# Side-chain swaps in a nanobody against arsenate reductase

The target was arsenate reductase from Noviherbaspirillum sp. Root189.

Target sequence: MTITIYHNRRCSKSHEALERVTHFASLHHQEVNVVDYLDTPLNFTQLQALQRQLGVSARDLVRANEEEYMTLRLDQADEHALLQALAATPKLLQRPIVVVDEKAIIARPPELLDTFLSAS

Starting nanobody, numbered sequentially along the chain: QVQLVESGGGLVQAGGSLRLSCVVSGSNFNNAYLGWYRQAPGKQRELVAAIFSSGETSYVDSVKGRFTISKDNAKKTVYLQMNSLKPEDTADYFCNLHDILSGSPPVWGQGTQVTVSS

Backbone model:
């Protein structure tokens, strides 16, 4: 089983999530795929897939506290426009996100991973 | 270059105690995921205990209540206090450092042997 984590190196919740994923993988002899989504941005199709795996709205994927949320008028954007904005402006992506097979979670707080990884 | 040097192994009677030390040279000790693993002859290396960068610790069931992992950031040293030792604890013990944020592979020490006689 491969566990994928989308993280930001400057985010403390991302660091905590990465440690939890690394620990779980060590216990269970599993591989971890670590993705810095600012270095390797997700395109529109990948974001759609991630949204389906998360089971959330596109608005749930967007960080409303970023300046670009207001300057791009994302408070008024529909689903498609939100995903386009995420593809064009990766810093808007909510993190950390952990993916196992067909399921994903926004690990805020990171402790949610304890149950998520055990059930996967 | 990160290097790990374990010490503190030896021969001890069942019920006894040992304290293992692992001195880390190189950067990123404070933010690292650190662990102790062990490997008995003919077996695969297994995690024993881990300490997260936050100071949170985790143990495998077979050592809970008997082993304690800790670290000293100033000395760049991680410890494993092993109490109530059993013959099945006999193994080579390895320190492991994973600088998770760097993306570098985990680093291993050369190991220190622990032998628990009955």
């Amino acid at each position: 089983m491969t566990i994928t984590i989308y993280h930001n190196r400057r985010c403390s919740k991302s660091h905590e999530a990465l440690e939890r994923v690394t620990h779980f993988a060590s216990l269970h002899h599993q591989e971890v795929n670590v993705v810095d989504y600012l270095d390797t941005p997700l395109n529109f199709t990948q974001l759609q897939a991630l949204q389906r795996q998360l089971g959330v709205s596109a608005r749930d994927l967007v960080r409303a506290n970023e300046e670009e949320y207001m300057t791009l008028r994302l408070d008024q954007a529909d689903e498609h426009a939100l995903l386009q904005a995420l593809a064009a402006t990766p810093k808007l992506l909510q993190r950390p996100i952990v993916v196992v097979d067909e399921k994903a979670i926004i690990a805020r707080p990171p402790e949610l991973l304890d149950t998520f990884l055990s059930a996967s | 270059q990160v290097q790990l040097v374990e010490s503190g192994g030896g021969l001890v009677q069942a019920g006894g105690s040992l304290r293992l030390s692992c001195v880390v040279s190189g950067s990123n000790f404070n933010n690292a995921y650190l662990g102790w693993y062990r490997q008995a002859p003919g077996k695969q290396r297994e995690l024993v205990a881990a300490i997260f960068s936050s100071g949170e610790t985790s143990y495998v069931d077979s050592v809970k209540g008997r082993f304690t992992i800790s670290k000293d950031n100033a000395k760049k040293t991680v410890y494993l206090q092993m109490n109530s030792l059993k013959p099945e604890d006999t193994a080579d013990y390895f320190c492991n450092l994973h600088d998770i944020l760097s993306g570098s592979p985990p680093v291993w020490g050369q190991g220190t042997q622990v032998t628990v006689s009955s």

All structures and effects on binding described here came from computation, not from experiment.

## F52W/I100Y

The F52W/I100Y change hurt predicted binding. In the binder's CDR2, Phe52 had rested on target His23, whereas Trp52 lay against Glu19 and Arg20. In CDR3, Ile100 had covered target Leu18, Glu19 and Thr22, and Tyr100 kept only Glu19.

The binder shifted, losing the hydrogen bond from its Ser58 to target His23 and bringing its Glu56 near the like charge of target Glu111. The larger rings may have crowded the interface, but neither swap could be blamed alone. The starting design stayed.

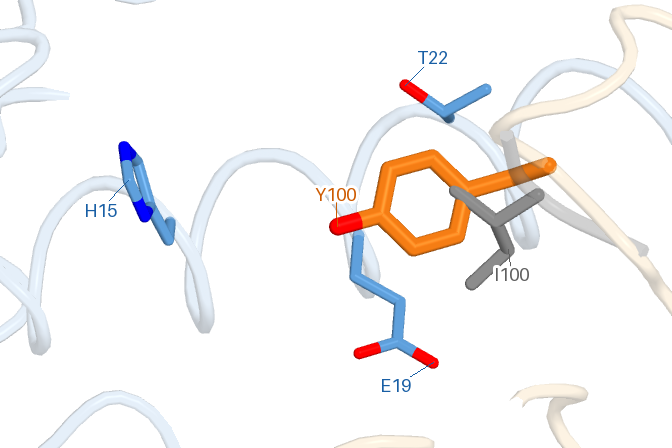
I100Y near target His15, Glu19 and Thr22, with the old binder laid onto the new pose and the old side chain gray, the new one orange and target residues blue. The close-ups each come from a single predicted structure, whose polar contacts are dashed; some don't hold up in repeat predictions, and the text doesn't count them.

## Y33W

After Y33W, the predicted affinity was higher. Tyr33 in the binder's CDR1 had both leaned on and hydrogen-bonded to target His23. Trp33 did the same while reaching Thr22 and Ser26, and binder Ile100 gained contact with target His15. The indole probably covered more of this helix face without giving up a hydrogen-bond donor. This became the best design so far.

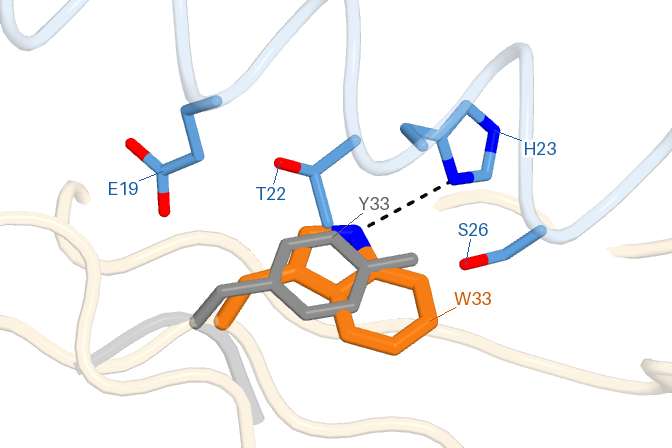
Y33W beside target Glu19, Thr22, His23 and Ser26.

## I100P

Relative to the best design so far, I100P sharply lowered the computed affinity. Binder Ile100 had sat against target His15, Leu18, Glu19 and Thr22, but with proline the complex could not be modelled reliably. Proline has little reach, lacks a backbone NH and restricts the loop, any of which could have disturbed CDR3. The swap was dropped.

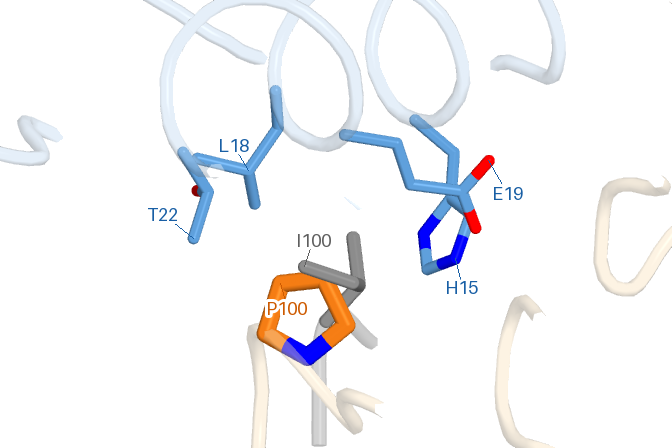
I100P with target His15, Leu18, Glu19 and Thr22.

## A50R

With A50R, the binder was predicted to bind much less readily. Ala50 in its CDR2 had only grazed target His23. Arg50 instead hydrogen-bonded to the backbone of target Leu72, in a different binding mode altogether. The original arrangement likely had no room for a long, charged side chain here, and alanine was kept.

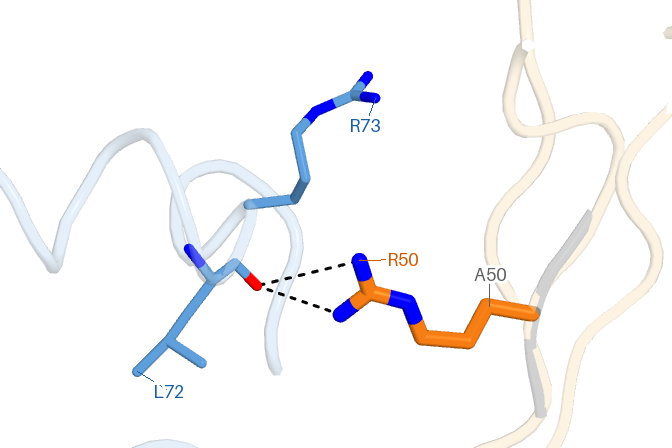
A50R near target Leu72 and Arg73, with the old binder laid onto the new pose.

## S53G

The predicted verdict on S53G was much worse binding. Ser53 in the binder's CDR2 had hydrogen-bonded to target His15 and Glu19, also holding Glu19 through its backbone. The glycine candidate found no convincing placement. Removing the hydroxyl and loosening the backbone plausibly undid a polar anchor, so serine stayed.

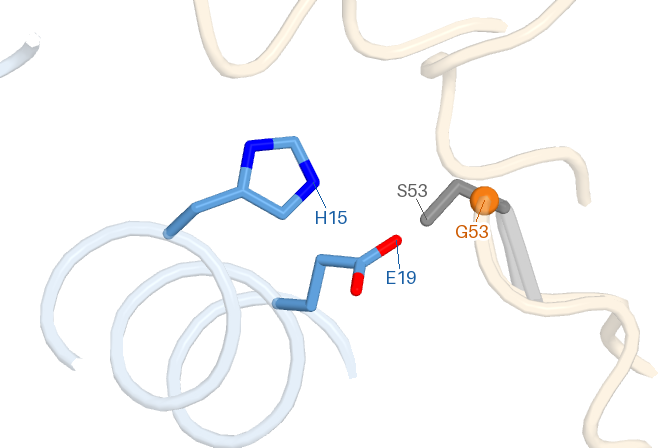
S53G beside target His15 and Glu19.

## F52W/S53L

Compared with the best design so far, the candidate carrying F52W/S53L showed a large loss of predicted affinity. Binder Phe52 had lain on target Glu19 and His23, next to the hydrogen bonds of Ser53, and the new pose was too uncertain to interpret. Leucine cannot replace a hydroxyl and tryptophan adds bulk, but their effects could not be separated. Both were discarded.

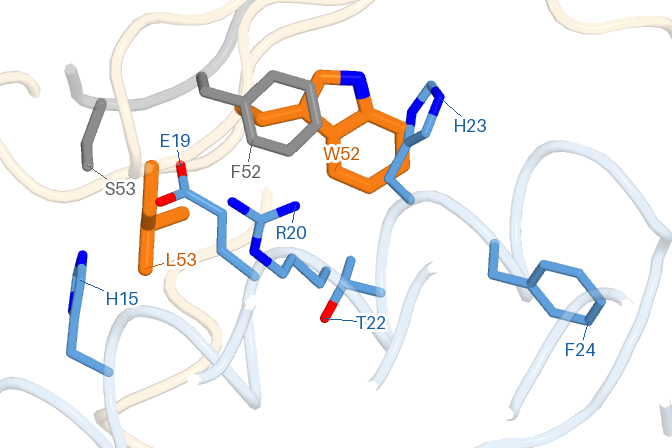
F52W/S53L laid onto the earlier design's pose, near target His15, Glu19, Arg20 and His23.

## S58N

The S58N change was roughly neutral for predicted binding. Ser58 in the binder's CDR2 had hydrogen-bonded to target His23, and Asn58 preserved that bond while adding some packing on the same residue. An amide apparently served as well as a hydroxyl. With no clear gain, serine remained.

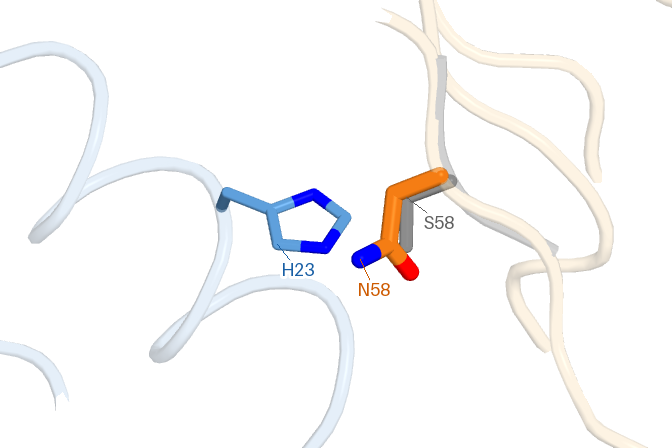
S58N beside target His23.

## F52L/I100L

After F52L/I100L, the modelled affinity was much higher. Binder Leu52 kept phenylalanine's contact with target Glu19 but not, in this model, with His23. Binder Leu100 stayed on target Leu18 and Glu19 while giving up His15 and Thr22. Next door, the backbone of binder Leu101 gained a hydrogen bond to target His7.

Reduced packing hardly explained so large a gain, though the leucines may have let the loops settle better. The pair was carried forward together in the new best design so far.

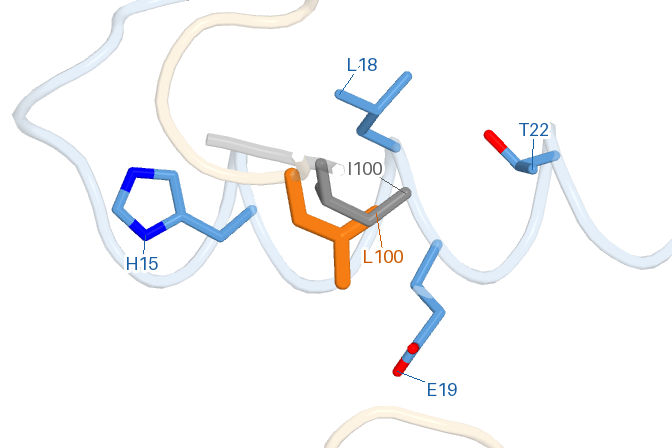
I100L among target His15, Leu18, Glu19 and Thr22.

## S58A

Against that new baseline, S58A greatly lowered the predicted affinity. Alanine removed the hydroxyl with which binder Ser58 had bonded to target His23, and no dependable pose emerged. Since asparagine had been tolerated, the position seemed to need a hydrogen-bonding group more than serine itself. The swap was not kept.

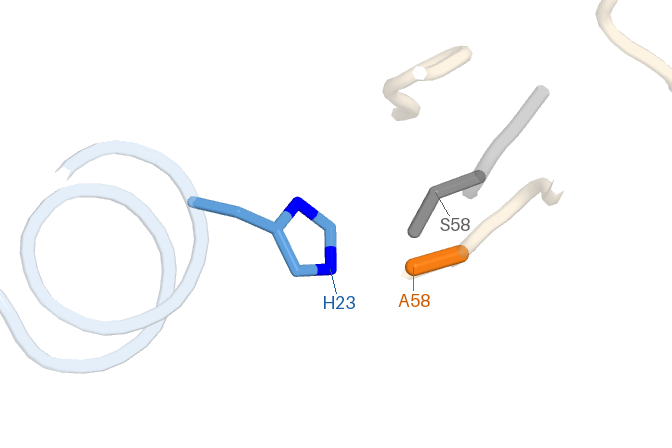
S58A beside target His23.

## S53R/L100K

Carrying S53R/L100K, the binder was expected to bind far less readily. Its Ser53 had hydrogen-bonded to target Glu19, and its Leu100 had rested on Leu18 and Glu19. Positive charges near a glutamate might look attractive, yet the model could not settle on a complex. Both swaps were dropped, with their individual costs unresolved.

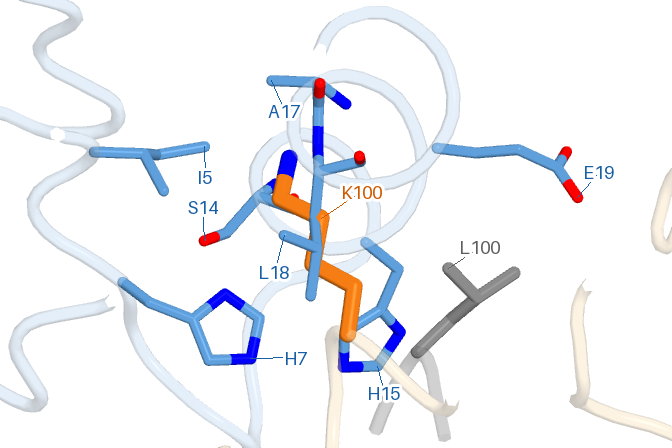
L100K laid onto the earlier design's pose, near target His7, His15, Leu18 and Glu19.

## S53R

For S53R alone, the computed verdict was much worse binding. Binder Arg53 retained the backbone hydrogen bond to target Glu19, but its side chain merely lay against the glutamate, with no salt bridge to replace serine's bond. Binder Trp33 also lost contact with Glu19.

This swap was thus damaging even without Lys100, and was rejected. Together with the glycine result, it suggested that a short, well-placed hydroxyl mattered more here than opposite charge.

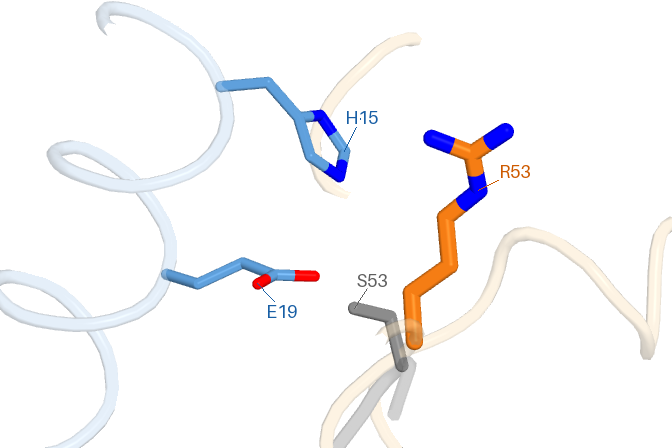
S53R beside target His15 and Glu19.

## H98R

In comparison with the best design so far, the H98R candidate showed a gain in predicted affinity. His98 in the binder's CDR3 had rested on target Thr22. Arg98 kept that contact, extended to Leu18 and hydrogen-bonded to Thr22. Its long aliphatic stem and hydrogen-donating tip seemed to suit this mixed nonpolar and polar patch. It became the best design so far.

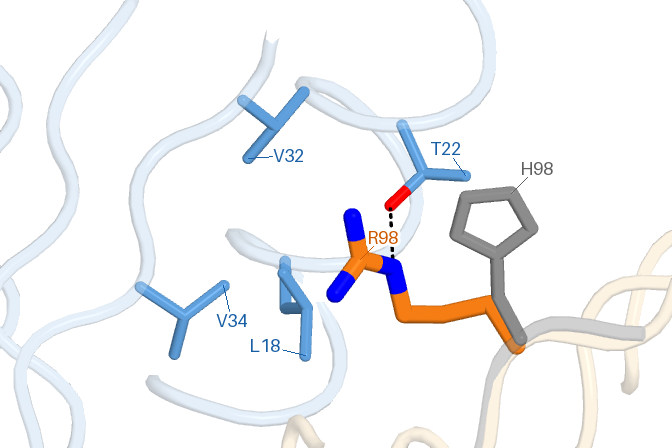
H98R with target Leu18, Thr22, Val32 and Val34.

## R98E

The R98E change badly hurt predicted binding. Binder Arg98 had engaged target Leu18 and Thr22, whereas glutamate left the docking uncertain. Glutamate is shorter, normally cannot donate a side-chain hydrogen bond, and may have been repelled by nearby target Glu19. Arginine was retained.

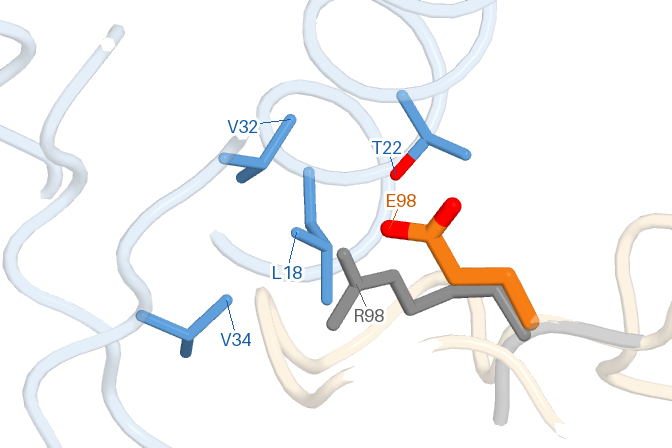
R98E laid onto the earlier design's pose, near target Leu18, Thr22, Val32 and Val34.

## S58D

After S58D, the predicted affinity was about the same. Like asparagine, binder Asp58 kept serine's hydrogen bond to target His23 and added packing there. This supported the inference that a small polar partner for the histidine sufficed, whether neutral or acidic. Serine stayed.

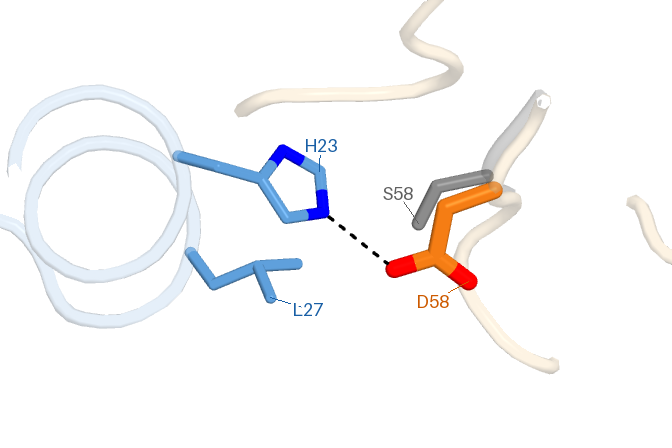
S58D near target His23 and Leu27.

## S102T

Relative to the best design so far, S102T neither clearly raised nor lowered the computed affinity. Either residue, in the binder's CDR3, only brushed target His7 and Arg9, so the extra methyl probably had little to work with. Binder Leu52 lost a contact with target His23 that it had regained, at no evident cost. The swap was not adopted.

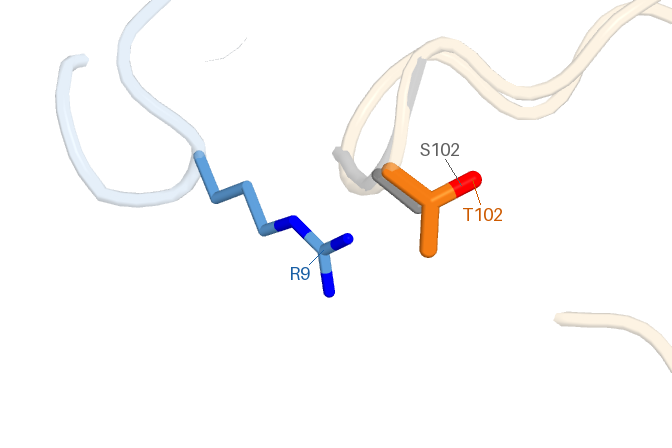
S102T near target Arg9.

## L100I

With L100I, the binder was predicted to bind much as before. Its Leu100 had lain on target Leu18 and Glu19, with a backbone hydrogen bond to His7. Ile100 lacked that bond and traded Leu18 for His15. Leucine was kept, but the near tie hinted that F52L had supplied much of the earlier paired gain, although Arg98 had since changed the context.

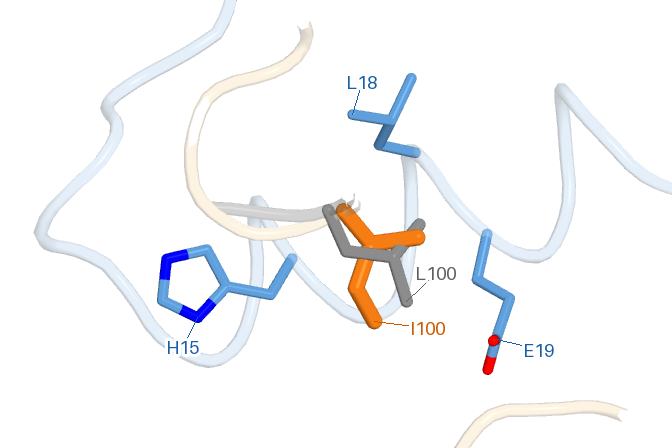
L100I beside target His15, Leu18 and Glu19.

## What the target wanted

The best design overall carried Y33W/F52L/H98R/I100L. It had a confidently modelled interface and far better predicted binding than the start.

Final sequence: QVQLVESGGGLVQAGGSLRLSCVVSGSNFNNAWLGWYRQAPGKQRELVAAILSSGETSYVDSVKGRFTISKDNAKKTVYLQMNSLKPEDTADYFCNLRDLLSGSPPVWGQGTQVTVSS

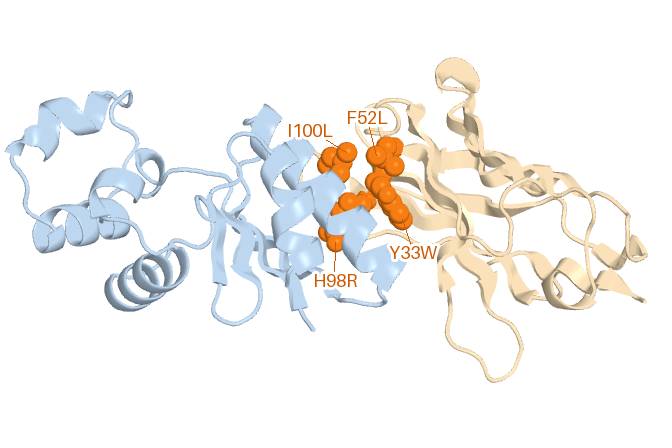
The whole final complex, with the target pale blue, the binder pale orange and side chains that differ from the start as orange spheres.

The predictions favored a binder that covered the target's helix face from His15 to Leu27. On the binder, they preferred tryptophan at 33 across Glu19, Thr22, His23 and Ser26, and arginine at 98 against Leu18 and Thr22. Medium aliphatic side chains suited positions 52 and 100 near Glu19: leucine at the former, and leucine or isoleucine at the latter.

Small polar binder residues appeared to anchor this packing, with serine at 53 bonding to target Glu19, and serine, asparagine or aspartate at 58 bonding to His23. Binder Tyr37, Leu47 and Leu101 also made contacts but were never varied, while position 102 accepted serine or threonine.

The predictions argued against removing hydrogen-bonding side chains at binder positions 53 and 58, and against arginine at 50 or 53, glutamate at 98 and proline at 100. Tryptophan at 52, leucine at 53 and tyrosine or lysine at 100 appeared only in unfavorable pairs, so the case against each was less direct.